# Shaping a minibinder against a GCN5 family acetyltransferase

The surface covered here belongs to a GCN5 family acetyltransferase from Bacillales. Built largely from loops, it runs from a nonpolar patch, past exposed tryptophans and basic side chains, to an acidic edge. A 63-residue minibinder lies across it, presenting a helix and loop segments. Every structure and binding outcome below is computed, and none has been measured.

Target sequence: MNKVRLVRPSMEYREPYMSFYADWINSGEPMVPWVVGQAPDDFEAMLEFLYAEDSEEKLSNPHWVPHSTYWLLNEENLVVGAVNIRHRLNEKLLNSGGHIGYGIRPGSRRKGYASALLGEALEITKAMGLDQVLLVCDKDNLGSEKTILKHGGRFESEFTEDDGNIVKRFWIRLGG

Starting binder sequence: MTLEPPSPAEEAWLRRYMRDSQLDAAAYYRFVKDGKTYFLALRKEGGYILFNEHVEVLEQGFA

Structure prediction before any mutation:
């Protein structure tokens, strides 16, 4: 079993986060979840960004939903993943974004971290009072689909995005 | 400098960012400046987002 924990972003984890970020840059891959695209060179400003919309009263646009970010630490206190959790869904998120977006450090894959991260994130969403969460993956992303199914995902439908990309939409019931 | 459309893969990255950040784009562009690749997303509600080649946000502005 991979011993991991999700933590809220803080200055305490600056060095391990900077290492995590460097792996994304060196990989040339799209940074996932989307908040990893916020450059951490001014680390305090990056932290302010991550907390800026984590509650309803902080939102500047009434059509936006609140979201929170967590970092996944392994037993060596390295940051090996990140997750962005939306507290509720708007229309775009209901169709193709879902409640939970996450990514695993490019150099740390195939170690069970994706499944462990999702398990920890589901406990957070349950503590938030959600009855179910929507998870979405690209149709051809069999690894993500397997992880979702492992955690009780039930396929609902496909959605075709504006660029023709097809995603699969799954619901996971919490507590039940 | 010359604005051109991003490649399909580049546009997919930008669209995913916009969807996940709850923003809407009217257009996407790619350009090169001083030997480095950049992307520009024009927002439907006005304004823009400038990205480097890693889809890292460098700048946001209002139109």
């Amino acid at each position: 079993m991979n011993k991991v924990r999700l933590v809220r972003p803080s200055m305490e984890y600056r060095e391990p986060y900077m290492s995590f970020y460097a792996d994304w840059i060196n990989s040339g891959e799209p940074m996932v979840p989307w908040v990893v695209g916020q450059a951490p060179d001014d680390f305090e400003a990056m932290l302010e960004f991550l907390y800026a919309e984590d509650s309803e009263e902080k939102l500047s646009n009434p059509h936006w939903v609140p979201h929170s970010t967590y970092w996944l630490l392994n037993e060596e206190n390295l940051v090996v993943g990140a997750v962005n959790i939306r507290h509720r869904l708007n229309e775009k998120l209901l169709n193709s974004g879902g409640h939970i977006g996450y990514g695993i450090r490019p150099g740390s894959r195939r170690k069970g971290y994706a499944s462990a991260l999702l398990g920890e994130a589901l406990e957070i969403t349950k503590a938030m009072g959600l009855d179910q969460v929507l998870l979405v993956c690209d149709k051809d992303n069999l690894g993500s689909e397997k992880t979702i199914l492992k955690h009780g995902g039930r396929f609902e439908s496909e959605f075709t995005e504006d660029d023709g990309n097809i995603v699969k939409r799954f619901w996971i019931r919490l507590g039940g | 400098m010359t604005l051109e459309p991003p490649s399909p893969a580049e546009e997919a990255w930008l669209r995913r960012y916009m969807r996940d950040s709850q923003l809407d784009a009217a257009a996407y562009y790619r350009f090169v400046k001083d030997g480095k690749t950049y992307f520009l997303a024009l927002r439907k509600e006005g304004g823009y987002i400038l990205f480097n080649e890693h889809v890292e946000v460098l700048e946001q502005g209002f139109a």

Each round alters the best design so far and is compared with it. Changes are always to the binder, and target residues are identified as such.

## The helix and its neighbouring loops

Round 1 makes D24→H, and the predicted consequence is greatly weakened binding. D24, in the loop after the helix, forms a salt bridge with target K92, whereas the variant finds no reliable pose. Histidine is mostly neutral, so losing the charge pair is a plausible cause.

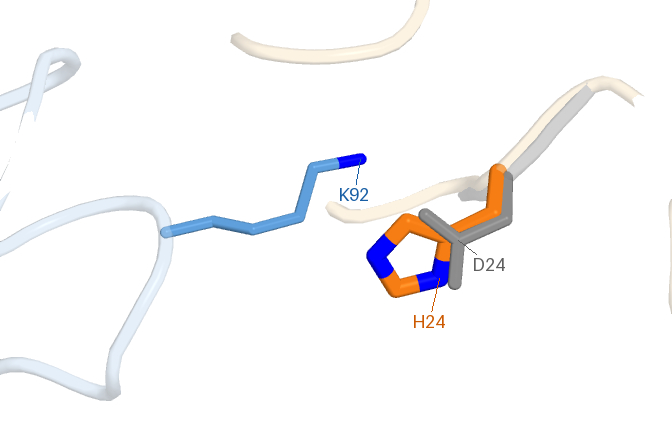
D24→H near target K92, overlaid on the earlier pose, with the old side chain gray, the new one orange and target residues blue. Only one of the repeated predictions is pictured each time, with dashes for its possible hydrogen bonds; only those that persist from model to model count as bonds in the text.

For round 2, with Y17→T, D20→N, V55→L and E56→L, the computed verdict is far weaker binding. On the helix, Y17 and D20 rest against target W34, and D20 pairs with target R86. In a distant loop, V55 grazes target G37 and E56 hydrogen-bonds to target Y21. The variant cannot be placed confidently, and no single change can be blamed.

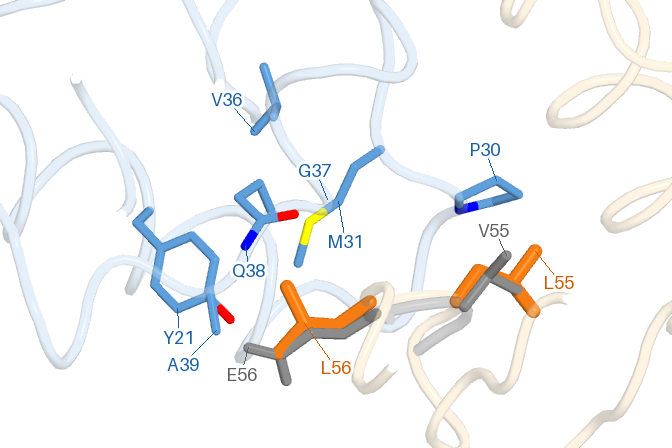
E56→L and V55→L with target Y21, P30, M31, G37 and A39.

Round 3 tries D20→Q and H54→S. Of the two designs, the best so far is predicted to bind much better. Glutamine removes the charge facing target R86, and serine removes the ring lying against target I25. Without a dependable pose, either loss could matter.

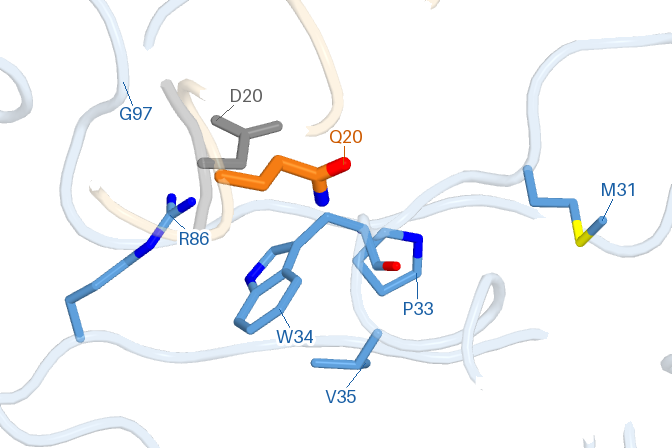
D20→Q overlaid on the earlier pose, near target W34, R86 and G97.

In round 4, T2→R and A12→L leave the binder a stronger partner in the model. Position 2 makes no steady contact either way. On the helix, A12 only brushes target D163, while leucine reaches both D163 and N165, and binder R15 gains a salt bridge with target D162. Fuller coverage of this edge may help, although the two changes are not tested separately. Both are carried forward.

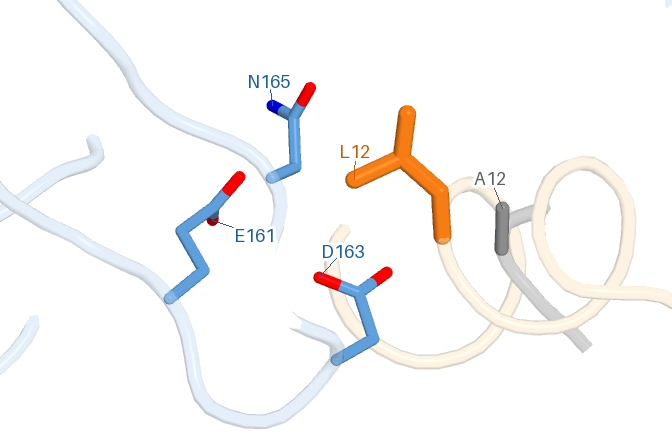
A12→L beside target E161, D163 and N165.

## The nonpolar patch

Round 5 makes E56→V, and the expected consequence is strengthened binding. The loop glutamate hydrogen-bonds to target Y21 and lies against Y21, M31 and G37. Valine gives up the hydrogen bond and nestles against target Y21, M31 and A39. A compact hydrophobic group probably suits these surroundings better than a charge that must shed water to fit. V56 is kept.

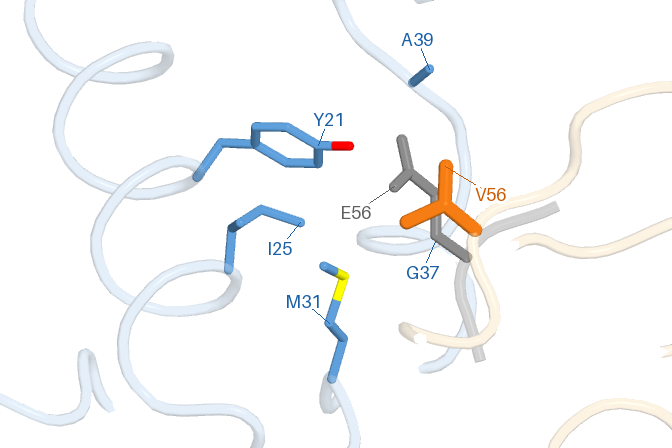
E56→V among target Y21, I25, M31, G37 and A39.

Round 6 combines L12→R, S21→E, H54→F and V56→L, and the prediction is much poorer binding, with no trustworthy pose. Position 12 gains a charge near target D163, and the small S21 becomes a larger acid beside target W34. The side chains against target I25 and M31 also grow. Crowding is possible, but its source cannot be singled out.

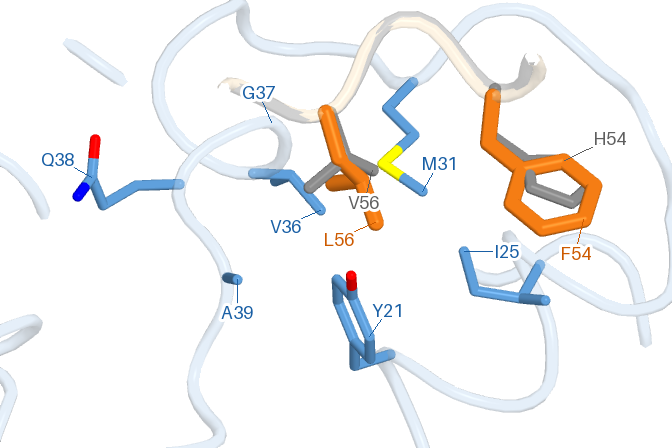
V56→L and H54→F overlaid on the earlier pose, near target Y21, I25, M31 and A39.

## Along the helix, from the acidic edge to the tryptophans

Round 7 tries L12→V and E45→D, and neither design is computed to be the better binder. L12 by now only skims target D163 and N165, and valine still skims D163. Shortening loop residue E45 removes a faint touch on target N61. Such marginal contacts seem to matter little, and the best design so far stays.

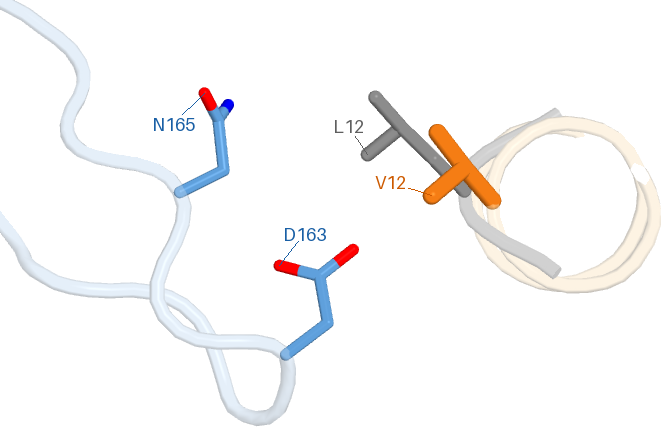
L12→V beside target D163 and N165.

In round 8, R19→K and D24→T leave the binder with weaker predicted affinity. Lysine keeps the helix arginine's salt bridge to target E161 and its hydrogen bond to the target S96 backbone, but loses its packing against S96 and G97. Threonine offers target K92 a hydrogen bond in place of a salt bridge. Either loss could account for the decline.

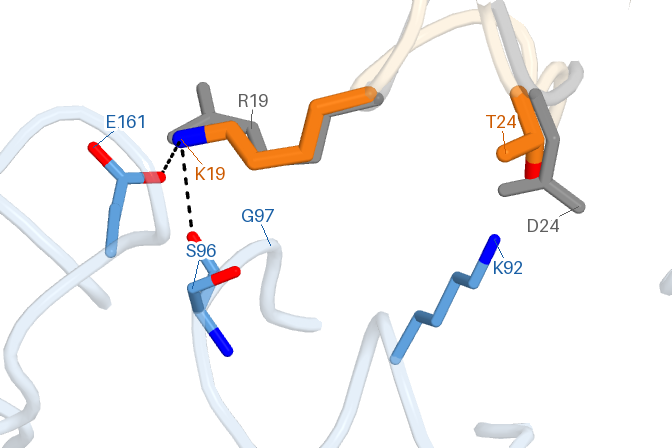
R19→K and D24→T with target K92, S96, G97 and E161.

Round 9 makes L12→M and D20→L, and the modelled consequence is roughly preserved binding. Methionine lies more fully against target D163 and N165. Leucine still contacts target W34 but loses the aspartate's backbone hydrogen bonds and its salt bridge to target R86, while binder R16 gains a bridge to target E161. The R86 pairing therefore looks dispensable, at least when other contacts can compensate. Neither change is kept.

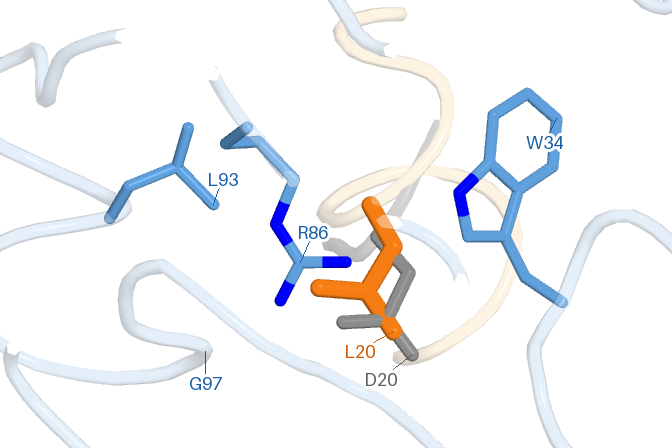
D20→L among target W34, R86, L93 and G97.

For round 10, with S21→N and Q22→A, the computed verdict is far weaker binding, and no pose is convincing. S21 sits against target W34. Q22, just beyond the helix, lies on target W64 and hydrogen-bonds to target N90 and the V65 backbone. Alanine cannot make those side-chain bonds, and asparagine may crowd the tryptophan, so both are suspects.

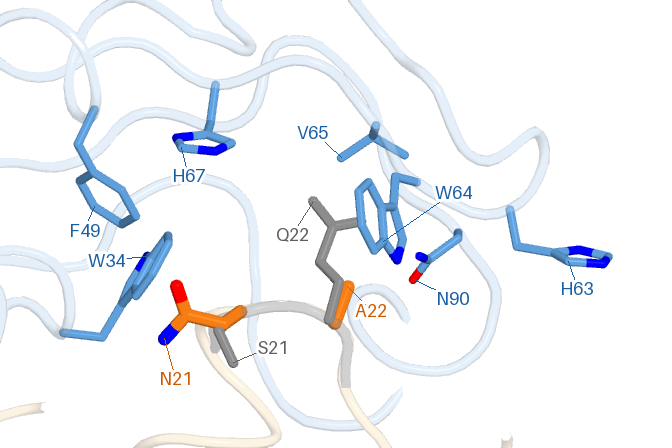
Q22→A and S21→N overlaid on the earlier pose, near target W34, W64, V65 and N90.

Round 11 brings E11→R, S21→A, D24→E and F39→L. Of the two designs, the variant is predicted to bind better. Helix position 11 goes from no steady contact to resting on target D163, and its new positive charge should suit that acidic edge. Alanine keeps the contact with target W34, glutamate keeps the salt bridge to target K92, and strand position 39 stays out of contact. Binder R15 also pairs with target D162. The credit belongs to the set, and all four are carried forward.

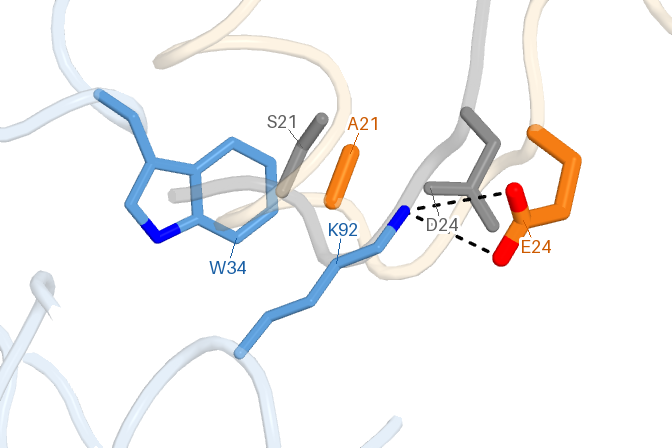
S21→A and D24→E with target W34 and K92.

In round 12, R11→N, R16→N, D20→W and Q22→W leave the binder far weaker in the model, without a credible pose. The asparagines remove positive charge facing target D163, D138 and E161. The tryptophans add bulk beside target W34 and W64, displacing the polar groups that meet target R86 and N90. Lost charge pairing and poor fit could both contribute.

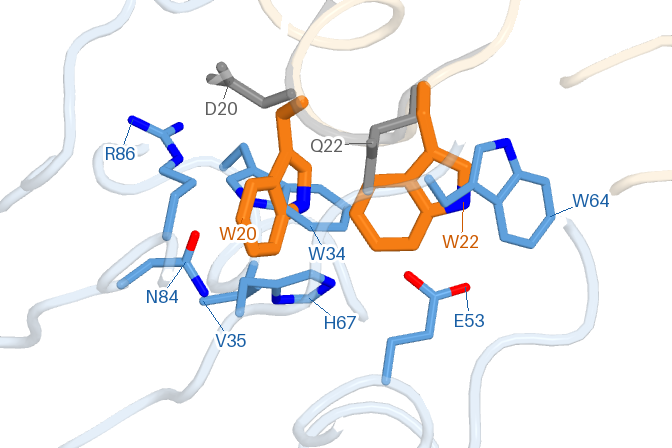
Q22→W and D20→W overlaid on the earlier pose, near target W34, W64 and R86.

Round 13 makes R15→M and R16→K, and the expected consequence is sharply weakened binding. R15 bridges to target D162 and D163, and R16 to target D138 and E161, but the variant has no dependable pose. Methionine is uncharged, and lysine lacks the broad guanidinium group that readily engages two acids. This suggests that the edge favors arginines, without showing which matters more.

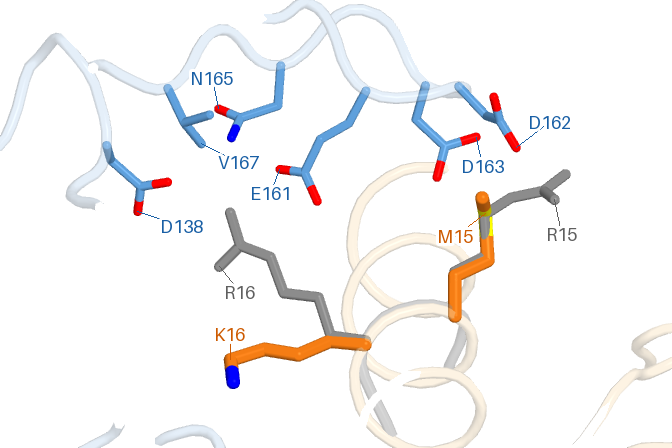
R16→K and R15→M overlaid on the earlier pose, near target D138, E161, D162 and D163.

## The rim and the middle of the interface

For round 14, with E59→D, the computed verdict is essentially unchanged binding. Neither acid at this strand position makes steady contact. Elsewhere, binder H54 gains a hydrogen bond to the target G28 backbone and binder V56 loses touch with target A39, with no evident net effect. E59 stays.

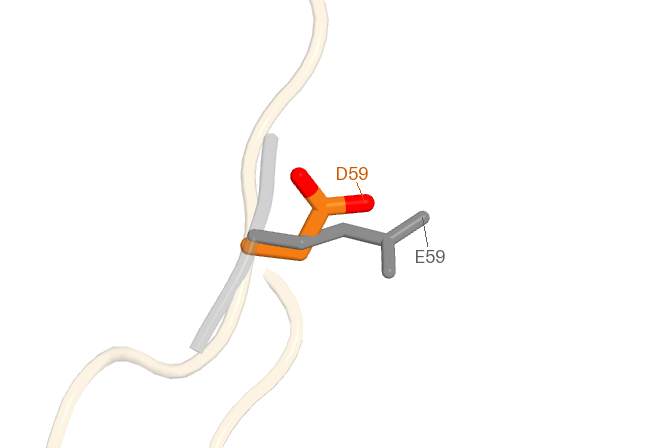
E59→D, with no target residue close enough to draw.

Round 15 tries L12→N, R16→H, D20→Y and Q22→I. Of the two designs, the best so far is predicted to bind far better. The changes alter the packing against target N165, remove the charges facing target D138, E161 and R86, and eliminate the amide that bonds to target V65 and N90. With no reliable pose, their effects cannot be separated.

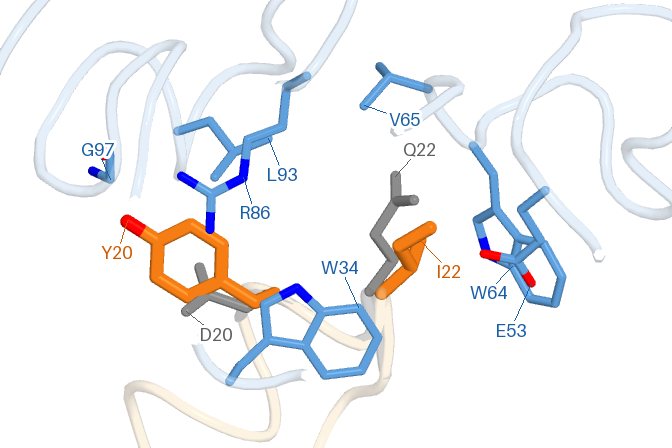
Q22→I and D20→Y overlaid on the earlier pose, near target W34, W64, V65 and R86.

In round 16, E53→R leaves the binder about as good a partner in the model. The loop glutamate has no steady contact, and arginine merely grazes target G28. Even a charge reversal seems to matter little this far out, and it is not kept.

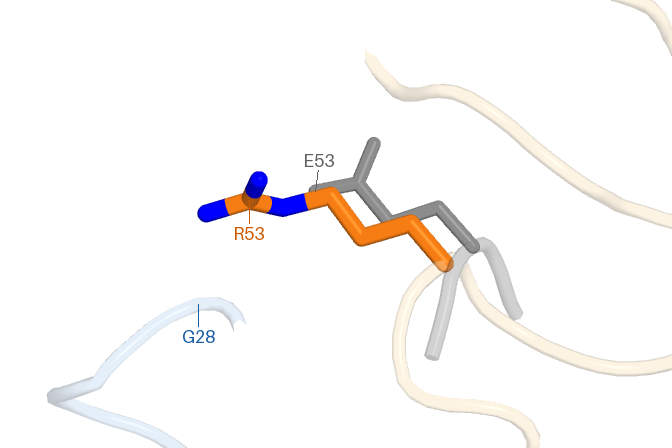
E53→R near target G28.

Round 17 makes R19→Y, D20→Y, E24→Y and V55→S, and the predicted consequence is greatly weakened binding. Y19 contacts target K92 and S96, Y20 lies against target W34, R86, L93 and G97, and position 55 remains a glancing contact. However, the salt bridges from positions 19, 20 and 24 to target E161, R86 and K92 all disappear, and binder Q22 loses its bond to target N90. Aromatic packing apparently cannot make up for these combined losses.

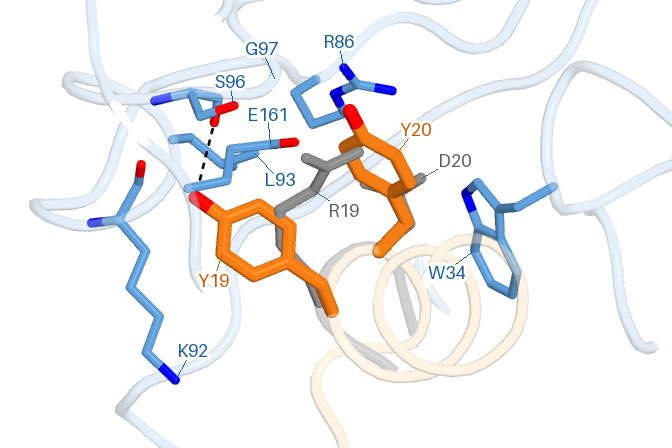
R19→Y and D20→Y among target W34, R86, K92, L93, S96, G97 and E161.

## What this surface asks of a binder

The best design overall comes from round 11 and carries T2→R, E11→R, A12→L, S21→A, D24→E, F39→L and E56→V. It is predicted to bind far better than the starting design, with a confidently modelled interface.

Final binder sequence: MRLEPPSPAERLWLRRYMRDAQLEAAAYYRFVKDGKTYLLALRKEGGYILFNEHVVVLEQGFA

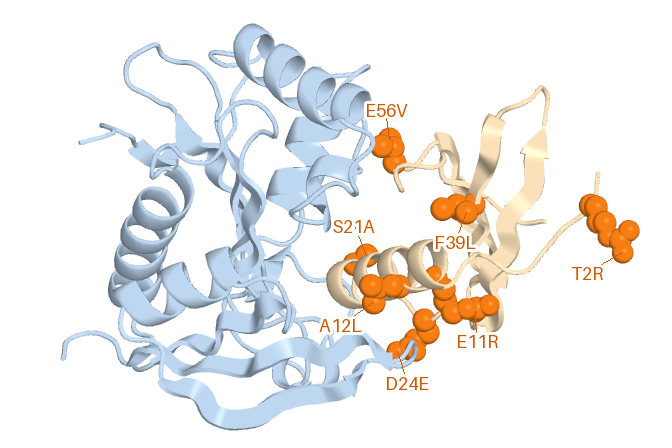
The final complex, with the target pale blue, the binder pale orange and side chains that differ from the start as orange spheres.

The predictions favor a positively charged helix face, with binder R15, R16 and R19 pairing with target D138, E161, D162 and D163, and R11 alongside. Position 12 accepts several nonpolar side chains. Around target W34, the favored design has Y17, a small residue at 21 and aspartate at 20, where leucine is also tolerated alongside M12. Beyond the helix, the models favor glutamine at 22 for target W64, V65 and N90, and an acid at 24 for target K92.

On the nonpolar patch, they prefer valine to glutamate at 56, against target M31 and A39, while binder V57 makes a backbone hydrogen bond to target G37. Positions 53 and 59 appear to offer little. The predictions argue against removing the acid at 24, stripping the helix of arginines, replacing Q22 or adding bulky aromatics around position 20, though only the first is supported by a change made on its own.